# Shaping a minibinder against Liberibacter SdhE

A methionine, with its long, flexible, nonpolar side chain, sits on a helix at the site studied here on SdhE, an FAD assembly factor from Liberibacter.

The target sequence: MKKNMNLQCRKIVYRCWRRGTREMDLILGSFVDHFILELSSVELTMLESIIEEDDSNLFKWFTGMEKPPEYLRTPIFKKIYDYYSNNLDRKNMLGSLQ

The starting minibinder, 89 residues long: PSEALVLRTVEQAWRIVEAAGSEAEATREIKRLLLRYDPDANDIDAESLARVLAELIIEARREGKTAEQLHRGLRKIFQAAIHVVLGDQ

Predicted complex (target, then binder):
């Protein structure tokens, strides 16, 4: 936690919390806050490909409105998707929403 | 890594998955393959790439894809990930 994160990790965390929408901050930022220290260099490299995409596209993909393009169909994408889905389900259980 | 090495790695990993009785067995055998290519490769990175390859190949087979289709669809990612493990061989 207080150990030096390598430069790649610090860049990724910074970019995940500097999105163009609050929702994308929460999707990517909460994921990396939880997982960043558990990801290998291979996984970090794959994550970088995802975070380079536009927020409007990422939002559609992570909410299930559209499937991601084939070049992003990786285990790390699924891990983000599953993590976000669990957080959404918990939030929905607390409310009386649809 | 050359495109030939990337494709060969994917094809060999594919054959390992075909022969394996489980995803865990496939991961172990793919990691062994990677370490034969470069015995000095980082162990954690080799394990991670092996796990990723096993997962992607298992899913691609369920979708009826070939090894060549998987390689083509993820060419850039495979290039980058294999570079992390094997460098510029």
């Amino acid at each position: 936690m207080k150990k030096n994160m390598n430069l790649q990790c610090r860049k990724i965390v910074y970019r995940c919390w500097r999105r163009g929408t609050r929702e994308m901050d929460l999707i990517l930022g909460s994921f990396v806050d939880h997982f960043i220290l558990e990801l290998s260099s291979v996984e970090l490299t794959m994550l970088e490909s995802i975070i380079e995409e536009d927020d409007s596209n990422l939002f559609k993909w992570f909410t299930g409105m559209e499937k991601p393009p084939e070049y992003l169909r990786t285990p790390i994408f699924k891990k983000i998707y599953d993590y976000y889905s669990n957080n959404l389900d918990r939030k929905n259980m607390l409310g009386s929403l649809q | 890594p050359s495109e030939a090495l990337v494709l060969r790695t994917v094809e060999q990993a594919w054959r390992i998955v075909e022969a394996a009785g489980s995803e865990a067995e496939a991961t172990r055998e793919i990691k062994r393959l990677l370490l034969r290519y470069d015995p000095d490769a980082n162990d954690i990175d080799a394990e991670s790439l092996a796990r990723v390859l096993a997962e992607l190949i298992i899913e691609a087979r369920r979708e009826g894809k070939t090894a060549e289709q998987l390689h083509r669809g993820l060419r850039k990612i495979f290039q980058a990930a294999i570079h992390v493990v094997l460098g510029d061989q």

All structures and effects on binding are computed from predicted interfaces, not measured. Each round makes one or two swaps in the parent, the best binder so far.

## Round 1: V52F

Binder V52, in helix 3, rests against target M46 and P75. Does V52F leave predicted binding better or worse?

Much worse. No reliable complex emerges, perhaps because the ring needs too much room.

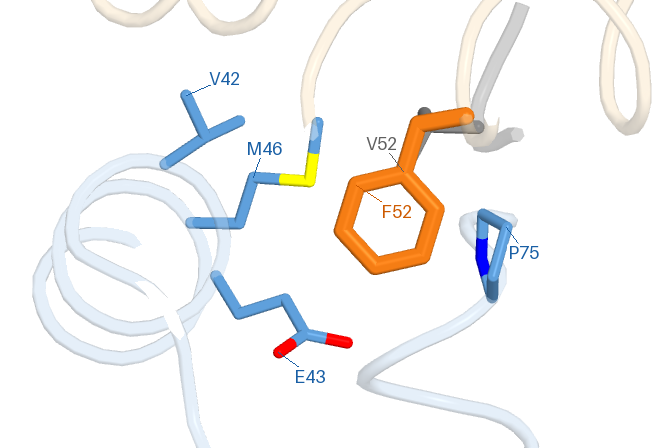
V52F, old side chain gray and new orange, with target V42, E43, M46 and P75 in blue. Here and below, any dashes link polar atoms that lie close in one sampled model; the description keeps to bonds found in a majority of the models.

## Round 2: V52L

If you try V52L at the same spot between target M46 and P75, what do you anticipate?

A predicted decline. Leucine keeps P75 but loses M46, although binder S48 and L74 gain contacts with target V42 and E70, respectively. Compact valine seems to fit better than either larger residue.

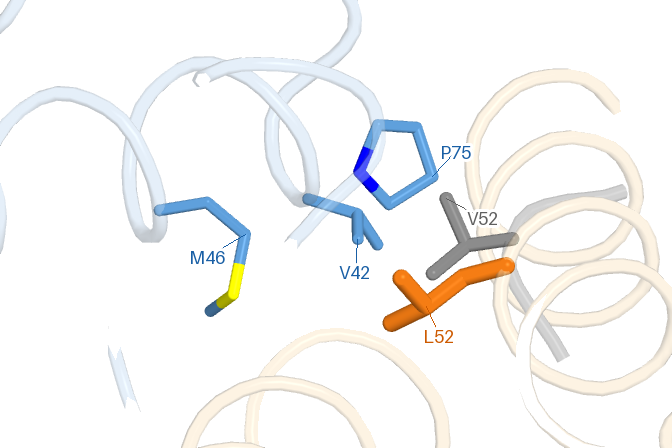
V52L with target V42, M46 and P75.

## Round 3: L56V and A81W

Binder L56 (helix 3) lies against target P75, while A81 (helix 4) grazes target V42 and M46. Do L56V and A81W make a better binder?

No, a far worse one is predicted, with no dependable placement. Tryptophan may crowd the interface, but either swap could be responsible.

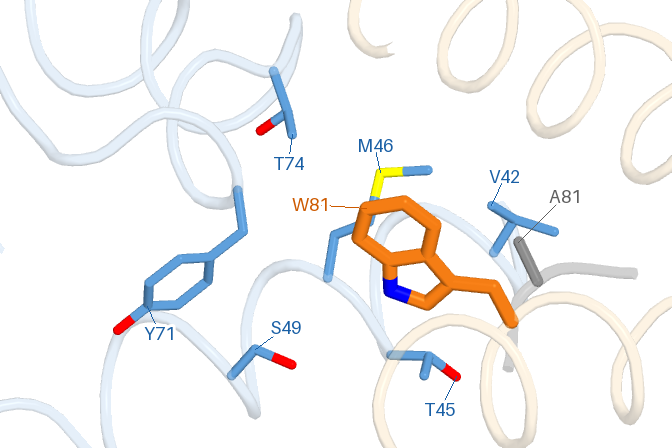
A81W with target V42, T45, M46, S49, Y71 and T74.

## Round 4: D45Q

Binder D45, in helix 3, hydrogen-bonds to the backbone of target S41. Would D45Q improve on the parent?

No, it is a large predicted setback, and the binding mode becomes uncertain. Longer, neutral glutamine may be a poor substitute for a short carboxylate.

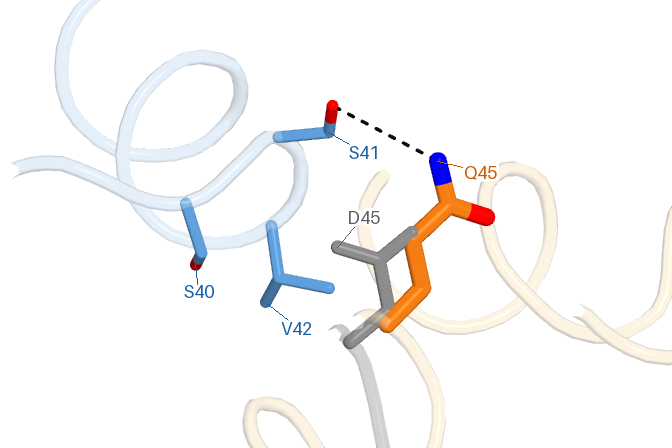
D45Q with target S40, S41 and V42.

## Round 5: I77T

Binder I77, in helix 4, touches target M46 and T74. Does I77T strengthen or weaken predicted binding?

It strengthens it, and I77T is carried forward. Threonine keeps M46 and hydrogen-bonds to the backbone of target Y71, as does the backbone of binder G73. Binder S48 gains target V42, while binder D45 loses its hydrogen bond. The smaller, polar side chain may let helix 4 settle closer.

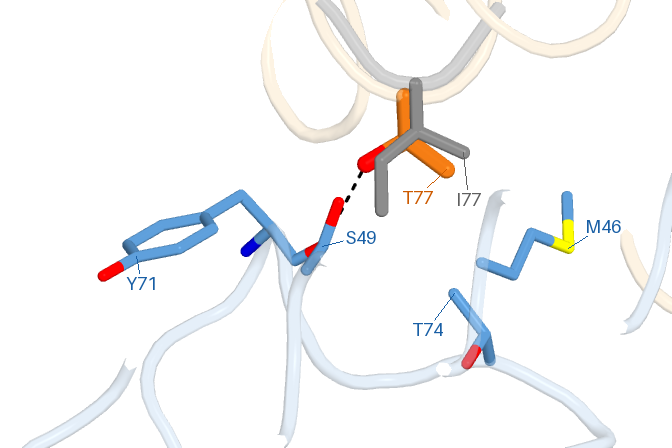
I77T with target M46, S49, Y71 and T74.

## Round 6: D45S

Binder D45 now only brushes target S40, S41 and V42. What do you expect from D45S?

A steep predicted decline, without a trustworthy complex. Such light contacts do not explain it, though the glutamine and serine results together suggest that the charge matters.

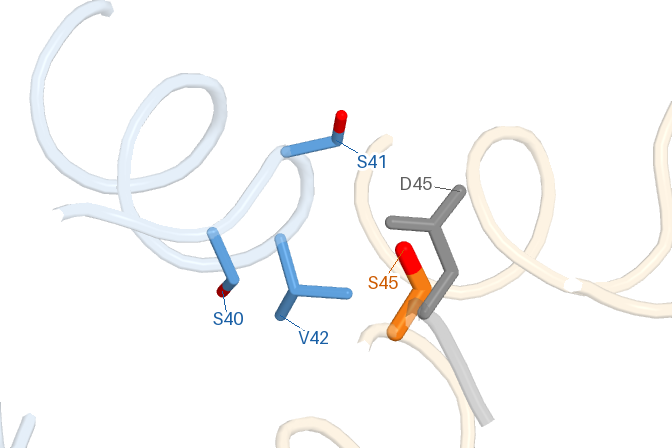
D45S with target S40, S41 and V42.

## Round 7: L74G

Binder L74, in helix 4, leans on target Y71. Does L74G make a better binder?

No, a much worse one is predicted, its position unresolved. Glycine removes the nonpolar side chain and may also loosen the helix.

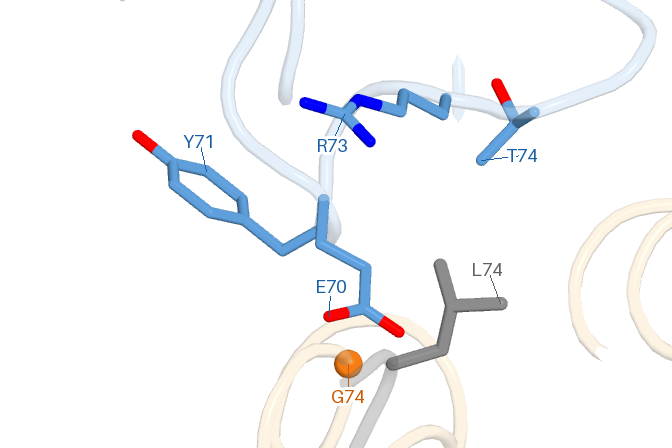
L74G with target E70, Y71, R73 and T74.

## Round 8: S48K

Binder S48, in helix 3, hydrogen-bonds to target S40 and touches target V42. Would S48K be an advance?

No, it is a major computed setback, with no convincing arrangement. Lysine is probably too long to replace a close hydroxyl contact.

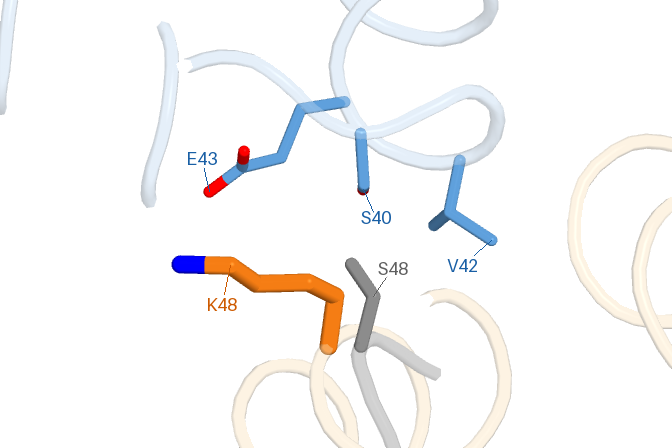
S48K with target S40, V42 and E43.

## Round 9: T77L

Binder T77 meets target M46 and hydrogen-bonds to the backbone of target Y71. Is predicted binding better or worse with T77L?

Far worse. Leucine keeps M46, but binder positions 73 and 77 lose their bonds to Y71, and binder S48 loses target V42. Binder D45 regains its backbone bond, yet leucine's bulk apparently spoils the fit.

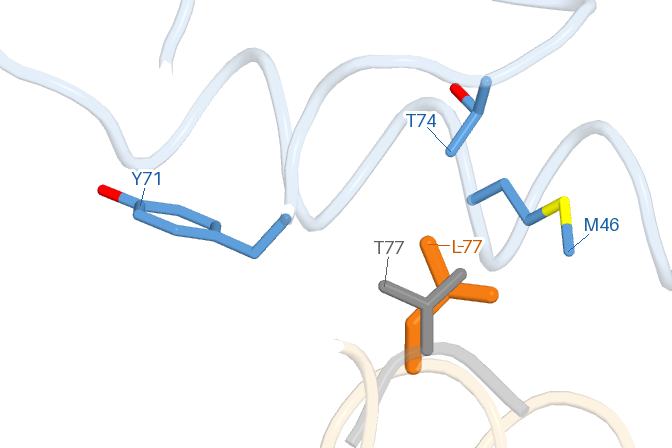
T77L with target M46, Y71 and T74.

## Round 10: L56D and A80Q

Binder L56 contacts target P75, and A80 (helix 4) skims target T45. What do you anticipate from L56D with A80Q?

A sharp predicted decline, with no secure placement. A charge against nonpolar proline could be costly, but neither swap is tested alone.

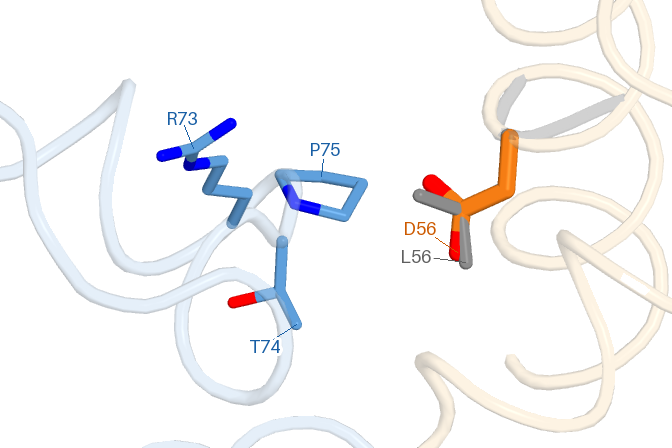
L56D, with the variant laid onto the earlier design's pose, beside target R73, T74 and P75.

## Round 11: L74Y

Binder L74 still rests on target Y71. Does L74Y make a better binder?

Yes, predicted binding improves, and L74Y joins the parent. Tyrosine lies against target E70, Y71 and R73 and hydrogen-bonds to the backbones of E70 and R73. Binder D45 again bonds to target S41 and now presses against it, while binder G73 loses its bond. The ring plausibly preserves nonpolar contact while the hydroxyl reaches exposed backbone.

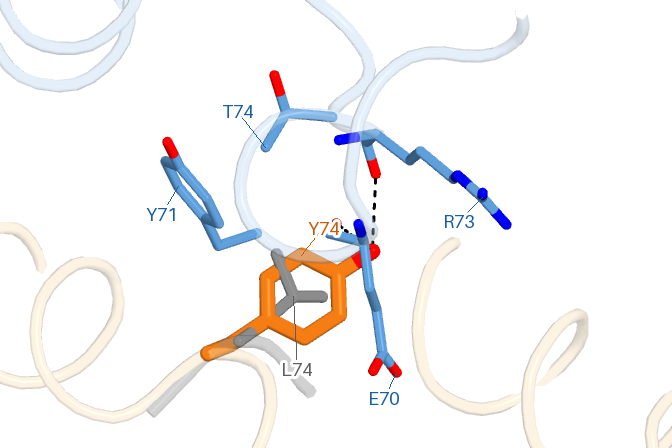
L74Y with target E70, Y71, R73 and T74.

## Round 12: L56Y

Binder L56 now sits at the very edge of target R73, T74 and P75. Would L56Y improve on the parent?

No, it is a large predicted setback, leaving the complex uncertain. The sparse contacts offer no explanation; leucine might support the binder's own fold.

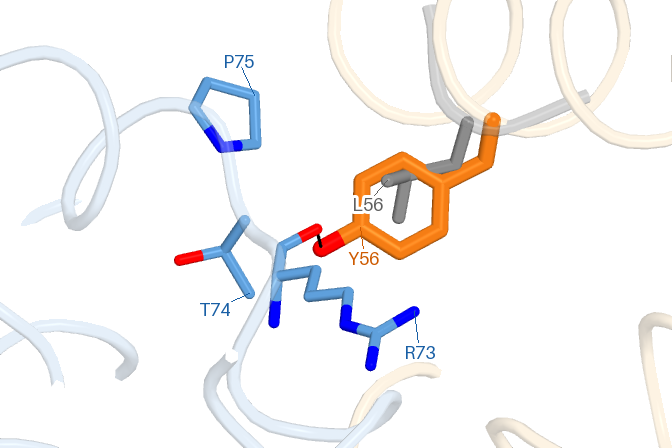
L56Y with target R73, T74 and P75.

## Round 13: I44R

Binder I44, in helix 3, hardly reaches target S40. Does I44R leave predicted binding better or worse?

Neither; it looks about equal, so the parent stays. Arginine touches S40 and hydrogen-bonds to the backbones of target E38 and L39. Restraining a flexible, well-hydrated side chain may cost what those bonds return.

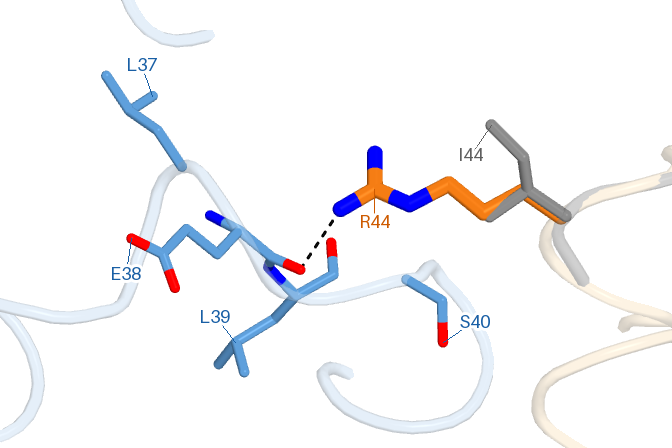
I44R with target L37, E38, L39 and S40.

## Round 14: E55D

Binder E55, in helix 3, lies against target P75. What do you expect from E55D?

Essentially no predicted change, and the parent keeps E55. Aspartate still reaches P75, so the extra length seems unnecessary.

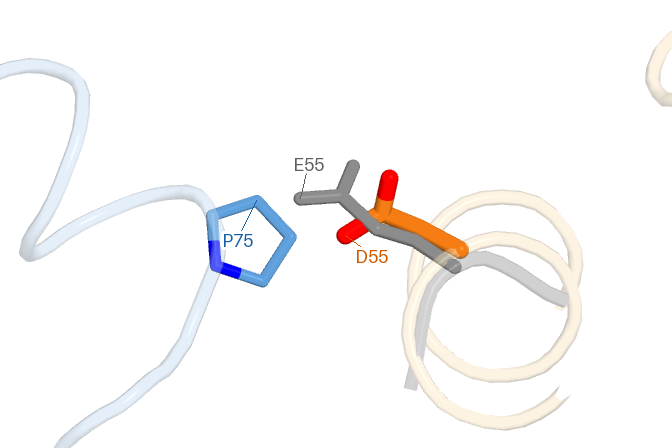
E55D with target P75.

## Round 15: E55P and Y74T

Binder E55 touches target P75, while binder Y74 engages target E70, Y71 and R73. Do E55P and Y74T make a better binder?

No, a far worse one is predicted. Proline makes no lasting target contact, and threonine retains only Y71. Binder D45 gains target V42, and binder E63 nears like-charged target E70. Lost hydrogen bonds and a proline-strained helix could both contribute.

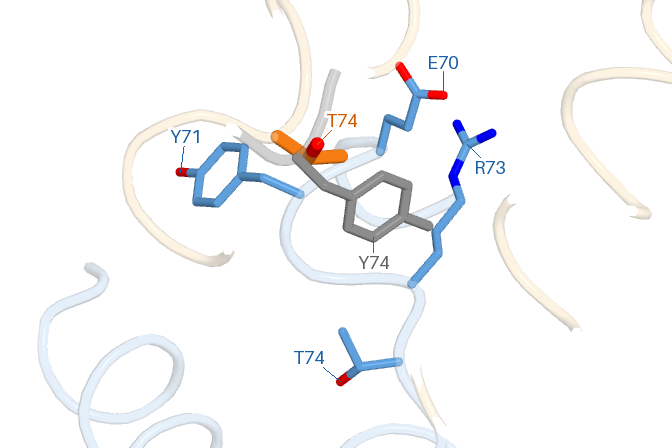
Y74T with target E70, Y71, R73 and T74.

## Round 16: S48Q and T77L

Binder S48 bonds to target S40 and touches target V42; binder T77 now just rests on target M46. Would S48Q with T77L be an advance?

No, it is a severe predicted setback, with no reliable binding mode. T77L was already costly alone in an earlier parent, so glutamine's share is unclear.

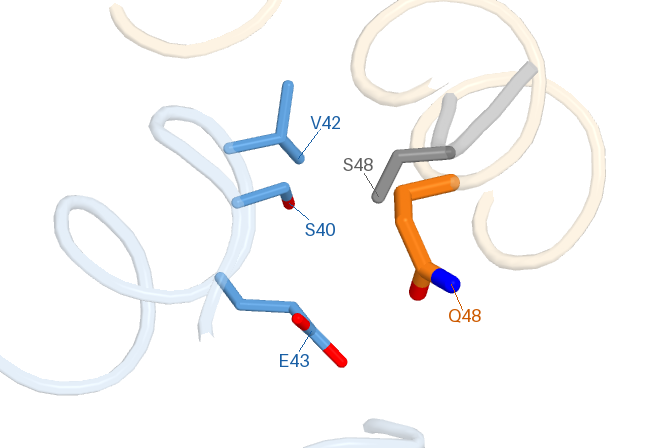
S48Q with target S40, V42 and E43.

## Round 17: G73S and A81V

In helix 4, binder G73 grazes target E70 and Y71, and binder A81 brushes target V42 and M46. Do G73S and A81V leave predicted binding better or worse?

Better, and both are kept. Serine touches and hydrogen-bonds to E70, while valine nestles against target V42, T45 and M46. Binder D45 adds a bond to target S41, binder V84 loses V42, and binder E63 approaches like-charged E70. Filling small gaps probably helps, though neither swap can be credited alone.

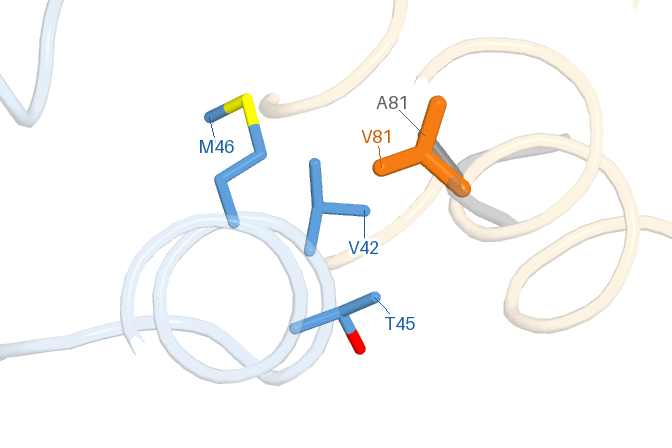
A81V with target V42, T45 and M46.

## What this target wants

The best design carries G73S, L74Y, I77T and A81V. It is predicted to bind far better than the start, through a confidently modelled interface.

Its sequence: PSEALVLRTVEQAWRIVEAAGSEAEATREIKRLLLRYDPDANDIDAESLARVLAELIIEARREGKTAEQLHRSYRKTFQAVIHVVLGDQ

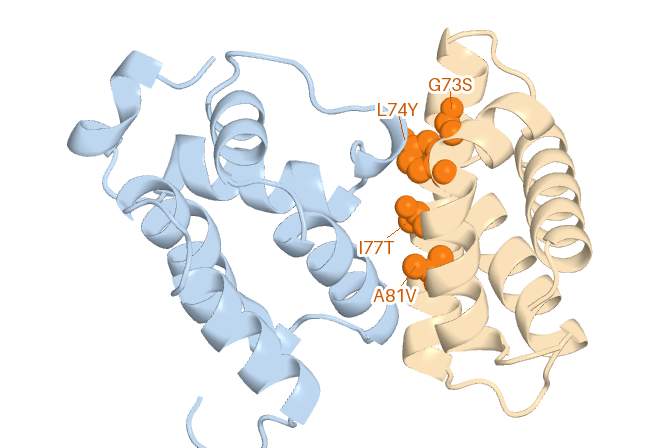
The final complex, target pale blue and binder pale orange, with side chains that differ from the start as orange spheres.

On binder helix 3, the predictions favor compact side chains: aspartate at 45 for target S41, serine at 48 for target S40 and V42, and valine at 52 between target M46 and P75. Either acidic residue serves at 55, and leucine is worth keeping at 56.

On helix 4, they favor tyrosine at 74, covering target Y71 and bonding to nearby backbone, and small threonine at 77 beside target M46. Serine at 73 and valine at 81 are supported as a pair. Binder V84 against target S41 and T45, and a salt bridge from binder K65 to target E70, round out the interface but are untested.

The predictions discourage extra bulk at binder positions 48, 52, 56 and 77, neutral replacements at 45, and stripping the side chain from 74. Light contact does not make a position safe to change, and extra hydrogen bonds, as at 44, need not improve predicted binding.